The target was a bacterial GrpB family protein.

Target sequence: MDMPPSGQAYKPGREIVLAPHSTAWGPAFEREASAIREALSDLSIELHHVGSTAIPGIVAKPVIDMLGIVPAVEELDVCVHRLAALEYEALGEFGIPGRRYFRRDGPDGARTHQLHAFSGGSPEIQRHLDYLRGFPAEAASYATLKQGLARRCGDDMHAYSDGKSEFIGVIERRAAAWRLRVGSSHSSTQVV

Starting minibinder: MTRKEIINEMRAVAWDEFNELKEMHEELNAMKEPSEEDKELLKEVIEMKQELFSIALGLEKLAS

Computed backbone of the complex, before any changes:
């Protein structure tokens, strides 16, 4: 049993609780999406079930993540009261440029739903959707790193964050190298 | 493992990590008297959160 770190300025306040995949999560998304569409009935919004609860057979924290695509996210800024009627709190971009983030907790205070909304066709959403173009091998090693970090770090948030920073830096360096290889290779291997 | 199973495992991990960083962001952002180390951690958490969000959405696209 590992001793918790001492002297850290910040520590997480709760444990992560994962659950076996539930066949109720897809229907729960559909009911929530219908409620959101009704509350925003004068605004075109595409809603997609994303996140771990959208993946069949995968252990997940039971939070329904949703990707929302609207004509312009600024239109959501004047609709905050309608989503508040569904108990969503609006947090703006909250560190993700071009996003409008809304979150909803259950009666016990646990997060139950999250909405990540973007303007359709925007550079911001396209940058995310295209991030891994060409790098499937590098992405495949991510799960191994997380497992190793969890074993080494316990609940030390600073140490855990430092390990994740290194992982992301490795991915970015490999993405840059891949883009160079694919760009060069395409230009010179075109005869194939 | 099949390619689809690998991508799905990576999606699950990426979304889990993104949401952990989001919760760290929420907690750090709520601190009333953050140390200089806490402020630097907050900046790093935000940057990693953005990158993990890109990984997560990129994986959603690969899975579609």
């Amino acid at each position: 049993m590992d001793m918790p770190p001492s002297g850290q300025a910040y520590k997480p306040g709760r444990e992560i609780v994962l659950a076996p995949h539930s066949t109720a999560w897809g229907p729960a998304f559909e009911r929530e999406a219908s409620a959101i569409r009704e509350a925003l009935s004068d605004l075109s919004i595409e809603l997609h079930h994303v996140g771990s609860t959208a993946i069949p057979g995968i252990v997940a924290k039971p939070v329904i993540d949703m990707l929302g695509i609207v004509p312009a996210v600024e239109e959501l800024d004047v609709c905050v009261h309608r989503l508040a009627a569904l108990e969503y709190e609006a947090l703006g971009e909250f560190g993700i440029p071009g996003r409008r983030y809304f979150r909803r907790d259950g009666p016990d205070g646990a997060r139950t739903h999250q909405l990540h909304a973007f303007s359709g066709g925007s550079p911001e959403i396209q940058r995310h959707l295209d991030y891994l173009r060409g790098f499937p091998a590098e992405a495949a090693s991510y799960a191994t790193l997380k497992q190793g970090l969890a074993r080494r770090c316990g609940d030390d948030m600073h140490a855990y964050s430092d390990g994740k920073s290194e992982f992301i830096g490795v991915i970015e360096r490999r993405a840059a190298a891949w883009r160079l290889r694919v760009g060069s290779s395409h230009s010179s291997t075109q005869v194939v | 493992m099949t390619r689809k199973e690998i991508i799905n495992e990576m999606r699950a991990v990426a979304w889990d990590e993104f949401n952990e960083l989001k919760e760290m962001h929420e907690e750090l952002n709520a601190m009333k008297e953050p140390s200089e180390e806490d402020k630097e951690l907050l900046k790093e958490v935000i940057e990693m959160k953005q990158e993990l969000f890109s990984i997560a959405l990129g994986l959603e696209k690969l899975a579609s």

All structures and binding effects were predicted by computer, and none was measured.

The V13I+L41M+G58L mutant was expected to reduce affinity sharply and could not be docked reliably. Binder Val13 had rested against target Tyr142, and Leu41 against target His158. Binder Gly58 had made a backbone hydrogen bond with target His128, a close approach that may leave no room for leucine.

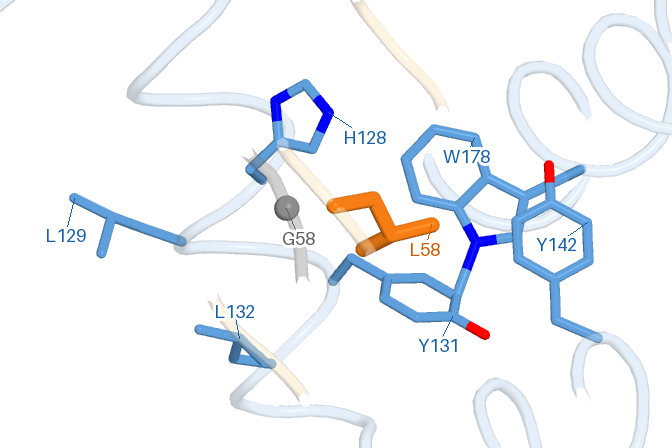
G58L near target His128, Leu129 and Tyr131, with the old side chain in gray, the new one in orange and target residues in blue. Here and below, any dashes link polar atoms that lie close in one sampled model; only those that persist from model to model count as bonds in the text.

With N8T+K61M, computed binding went far down, and the binder's placement became uncertain. Its Asn8 had touched target Ile55, while its Lys61 had formed a salt bridge with target Asp130. Methionine cannot supply that charge, which may explain part of the loss.

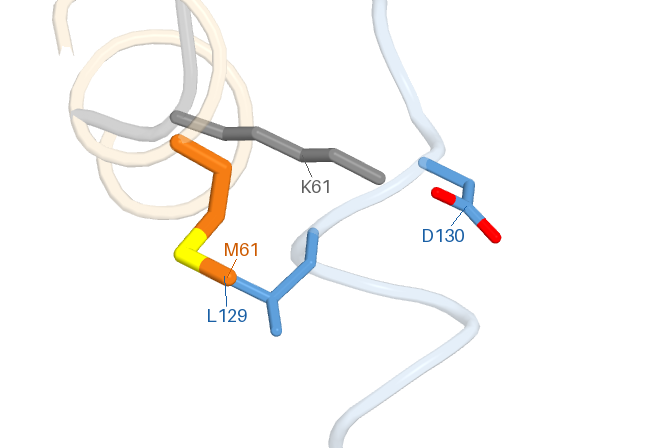
K61M, overlaid on the parent pose, near target Leu129 and Asp130.

E37F+L59I was also expected to reduce affinity greatly, leaving no dependable complex. Binder Glu37 had contacted target His158, and Leu59 had lain against target Leu132. Isoleucine branches closer to the backbone and might fit that hydrophobic contact poorly, although E37F could equally have been responsible.

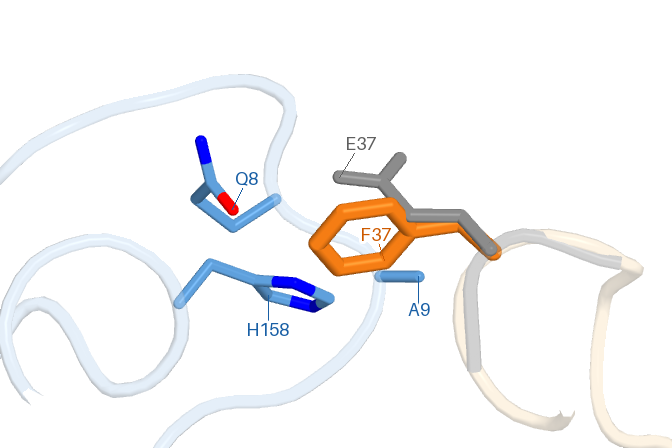
E37F, overlaid on the parent pose, near target Gln8, Ala9 and His158.

For L28Y+F53H+E60Q, computed binding fell steeply and no credible pose emerged. Binder Phe53 had nestled among target Ile96, His116, Phe118 and His128, where a smaller, more polar histidine would probably pack less well. Binder Glu60 had hydrogen-bonded to the backbone of target Gly51, whereas Leu28 had lacked a stable partner.

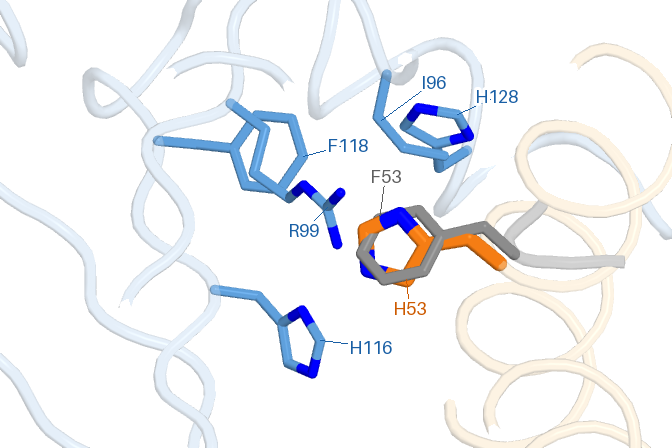
F53H, overlaid on the parent pose, among target Ile96, His116, Phe118 and His128.

E9F+L57T sent computed binding far down, again without a trustworthy pose. Binder Glu9 had only grazed target Ile58, but Leu57 had leaned on target His128. Threonine is shorter and less suited to helices, so it may have weakened that contact.

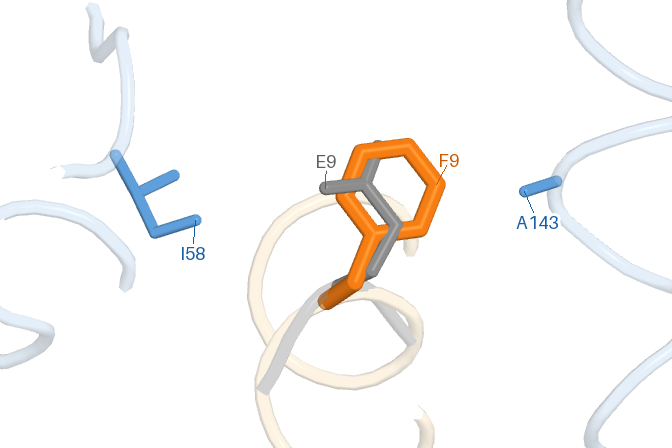
E9F, overlaid on the parent pose, near target Ile58 and Ala143.

K4E+E20Y was expected to enhance affinity and became the parent sequence. Binder position 4 made no lasting contact with either side chain. Binder Glu20 had touched target Ile16 and Tyr160, and Tyr20 kept the Tyr160 contact. An aromatic ring plausibly suited this neighbor better than a carboxylate, though neither substitution was tested alone.

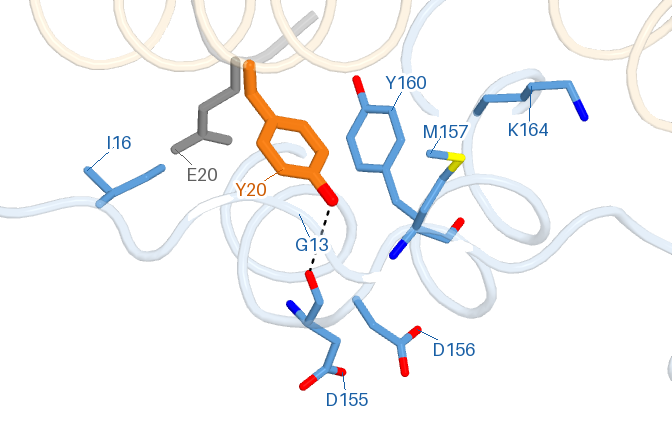
E20Y near target Ile16, Met157 and Tyr160.

Computed binding dropped heavily with E9A+D16E, whose position on the target was unresolved. Binder Glu9 had been peripheral, whereas Asp16 had hydrogen-bonded to target Ser52. Glutamate keeps the charge, but its extra length could have misaligned that bond.

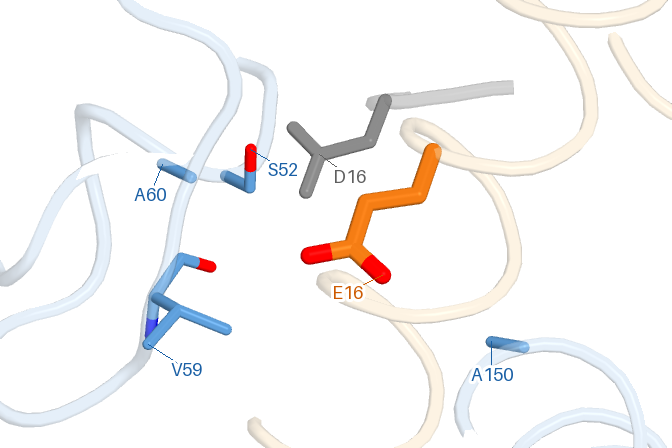
D16E near target Ser52, Val59 and Ala60.

Y20E+E23D+G58S was expected to reduce affinity severely and yielded no convincing complex. Binder position 20 merely reverted to a residue compatible with the starting pose, casting suspicion on the other substitutions. Binder Asp23 may have been too short to keep the salt bridge to target Lys61, and Ser58 may have crowded target His128.

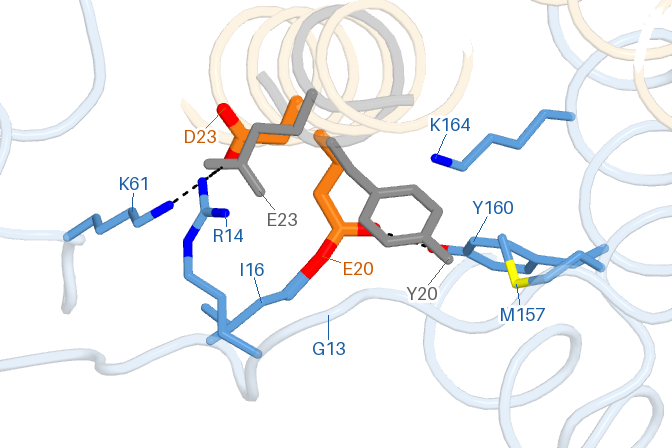
Y20E and E23D near target Arg14, Lys61 and Tyr160.

With K22G+S64Q, computed binding went up, and this mutant took over as the parent sequence. Binder Lys22 had contacted target Tyr101 and hydrogen-bonded to target Gln114, but had also sat near the like-charged target Arg111. Gly22 only brushed target Phe94, and binder position 64 stayed free of steady contacts. The binder shifted, bringing its Val13 onto target Phe167 and its Glu17 into a salt bridge with target Arg152. Relief of repulsion or crowding may have outweighed the lost contacts.

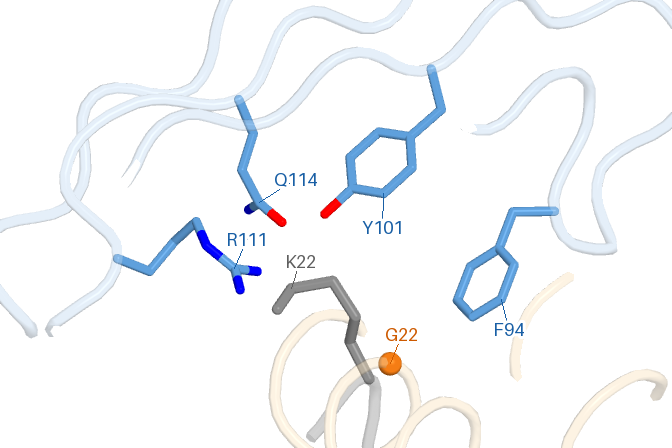
K22G near target Phe94, Tyr101, Arg111 and Gln114.

E9A+F18Y+I46F drove computed binding well down. Binder Tyr18 kept the contact with target His116 and added a hydrogen bond to target Arg99. Binder Phe46 still touched target Gly95, and position 9 remained unengaged. However, the pose moved, and binder Lys49 lost its hydrogen bond to the backbone of target Phe94. The bulkier side chains may have displaced it.

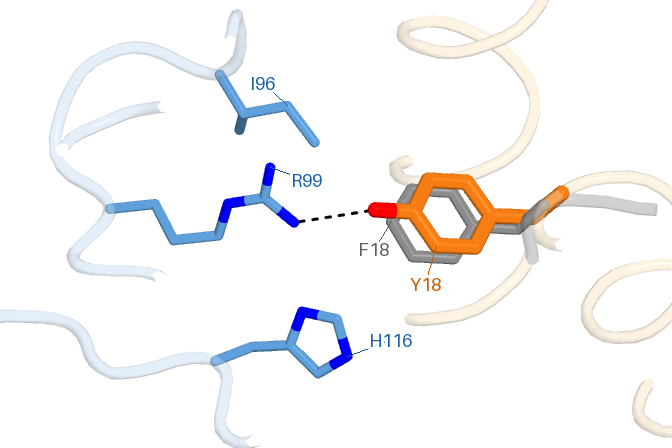
F18Y near target Ile96, Arg99 and His116.

A large fall in computed binding followed I7F+H25L. Binder position 7 had no steady partner before or after, and Leu25 lay against target Phe94 as His25 had. Binder Lys49, though, lost its hold on target Phe94 and Ile96. The histidine ring may have supported this patch, but the contacts did not clearly account for so large a drop.

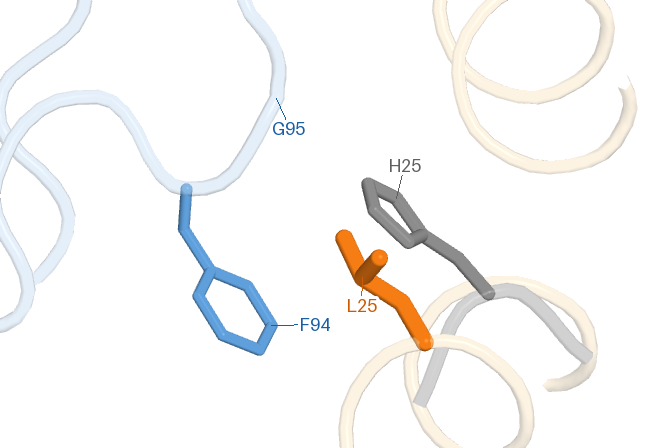
H25L near target Phe94 and Gly95.

I6V+E17Q+E44K was expected to enhance affinity and was adopted as the parent sequence. Binder Val6 gained a contact with target Tyr142, and Lys44 lightly touched target Asp156, an opposite charge. Binder position 17 gave up salt bridges to target Arg152 and Lys164 for glancing contacts with target Ile16, Phe167 and Val170, surroundings that may suit a neutral residue. As the binder repositioned, its Met24 and Leu28 settled on target Tyr10, and its Glu27 hydrogen-bonded to the backbone of target Gly13. No single substitution could be credited.

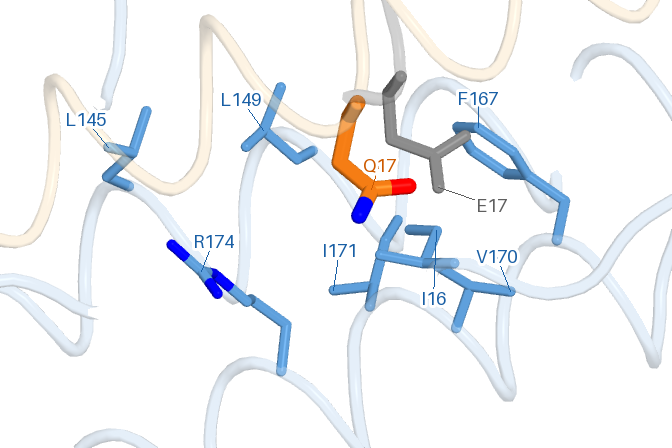
E17Q near target Ile16, Phe167 and Val170.

Computed binding went down markedly for E33K+I46H. Binder Glu33 had touched target Ser6, which Lys33 did not, and His46 scarcely reached target Gly95, where Ile46 had packed. The binder moved, losing hydrogen bonds from its Ala12 to target Ser52 and from its Asn19 to target Asp65. The two modest contacts may have helped hold it in register.

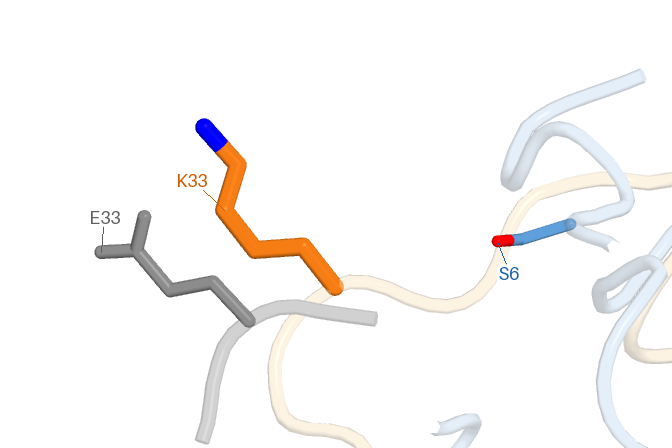
E33K near target Ser6.

E23F+E40L+L57E was expected to reduce affinity substantially, and no reliable pose was found. Binder Phe23 could not replace the salt bridge from Glu23 to target Lys61, and Glu57 put a charge where leucine had packed against target His128. Either could have been costly, while binder Glu40 had made no persistent contact.

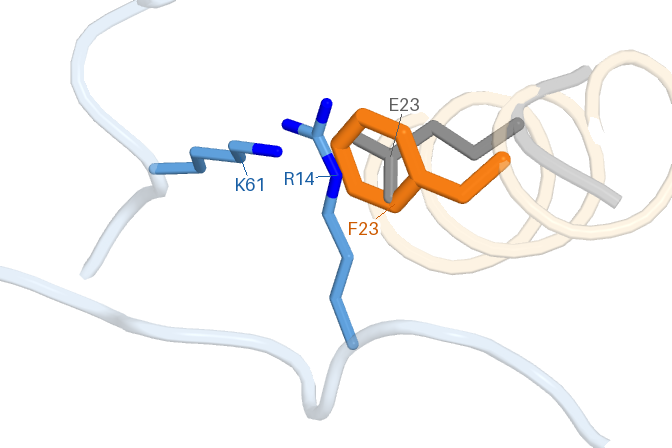
E23F, overlaid on the parent pose, near target Arg14 and Lys61.

With E27M+L62M, computed binding declined steeply. Binder Glu27 had hydrogen-bonded to target Tyr10 and the Gly13 backbone, and binder Leu62 had rested on target Leu132. Neither methionine kept a steady contact. The pose changed and binder Met24 and Leu28 also left target Tyr10, suggesting that the glutamate had helped secure that loop.

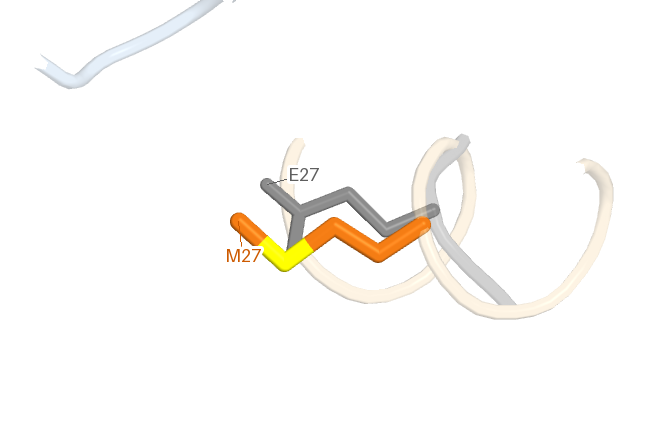
E27M, with the parent binder overlaid on the new pose and no target residue close enough to draw.

The best design combined K4E+E20Y, K22G+S64Q and I6V+E17Q+E44K, and its computed binding was far above that of the starting minibinder.

Final sequence: MTREEVINEMRAVAWDQFNYLGEMHEELNAMKEPSEEDKELLKKVIEMKQELFSIALGLEKLAQ

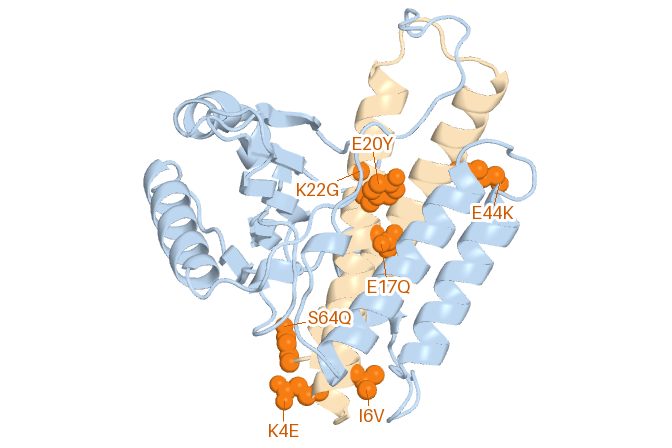
The final complex, with the target in pale blue, the binder in pale orange and substituted side chains as orange spheres.

The predictions favored a hydrophobic patch on the binder's second helix: Phe53 among target Ile96, His116, Phe118 and His128, Leu57 on target His128, and Leu59 and Leu62 on target Leu132, with glycine kept at binder position 58. On the first helix, they favored binder Asp16 pairing with target Ser52 and Arg174, Glu23 with target Lys61, and Glu27 with the target Tyr10 loop, flanked by nonpolar binder residues. Binder Phe18, His25, Ile46 and Lys49 held the region around target His116 and Phe94 to Ile96.

An aromatic residue at binder position 20, a minimal one at 22 and a neutral one at 17 accompanied predicted gains. Because substitutions always came in groups, each preference is an inference. The predictions argued against polar replacements in the hydrophobic patch, any side chain at binder position 58, changes to the length or charge of the anchoring acids, and probably a positive charge beside target Arg111.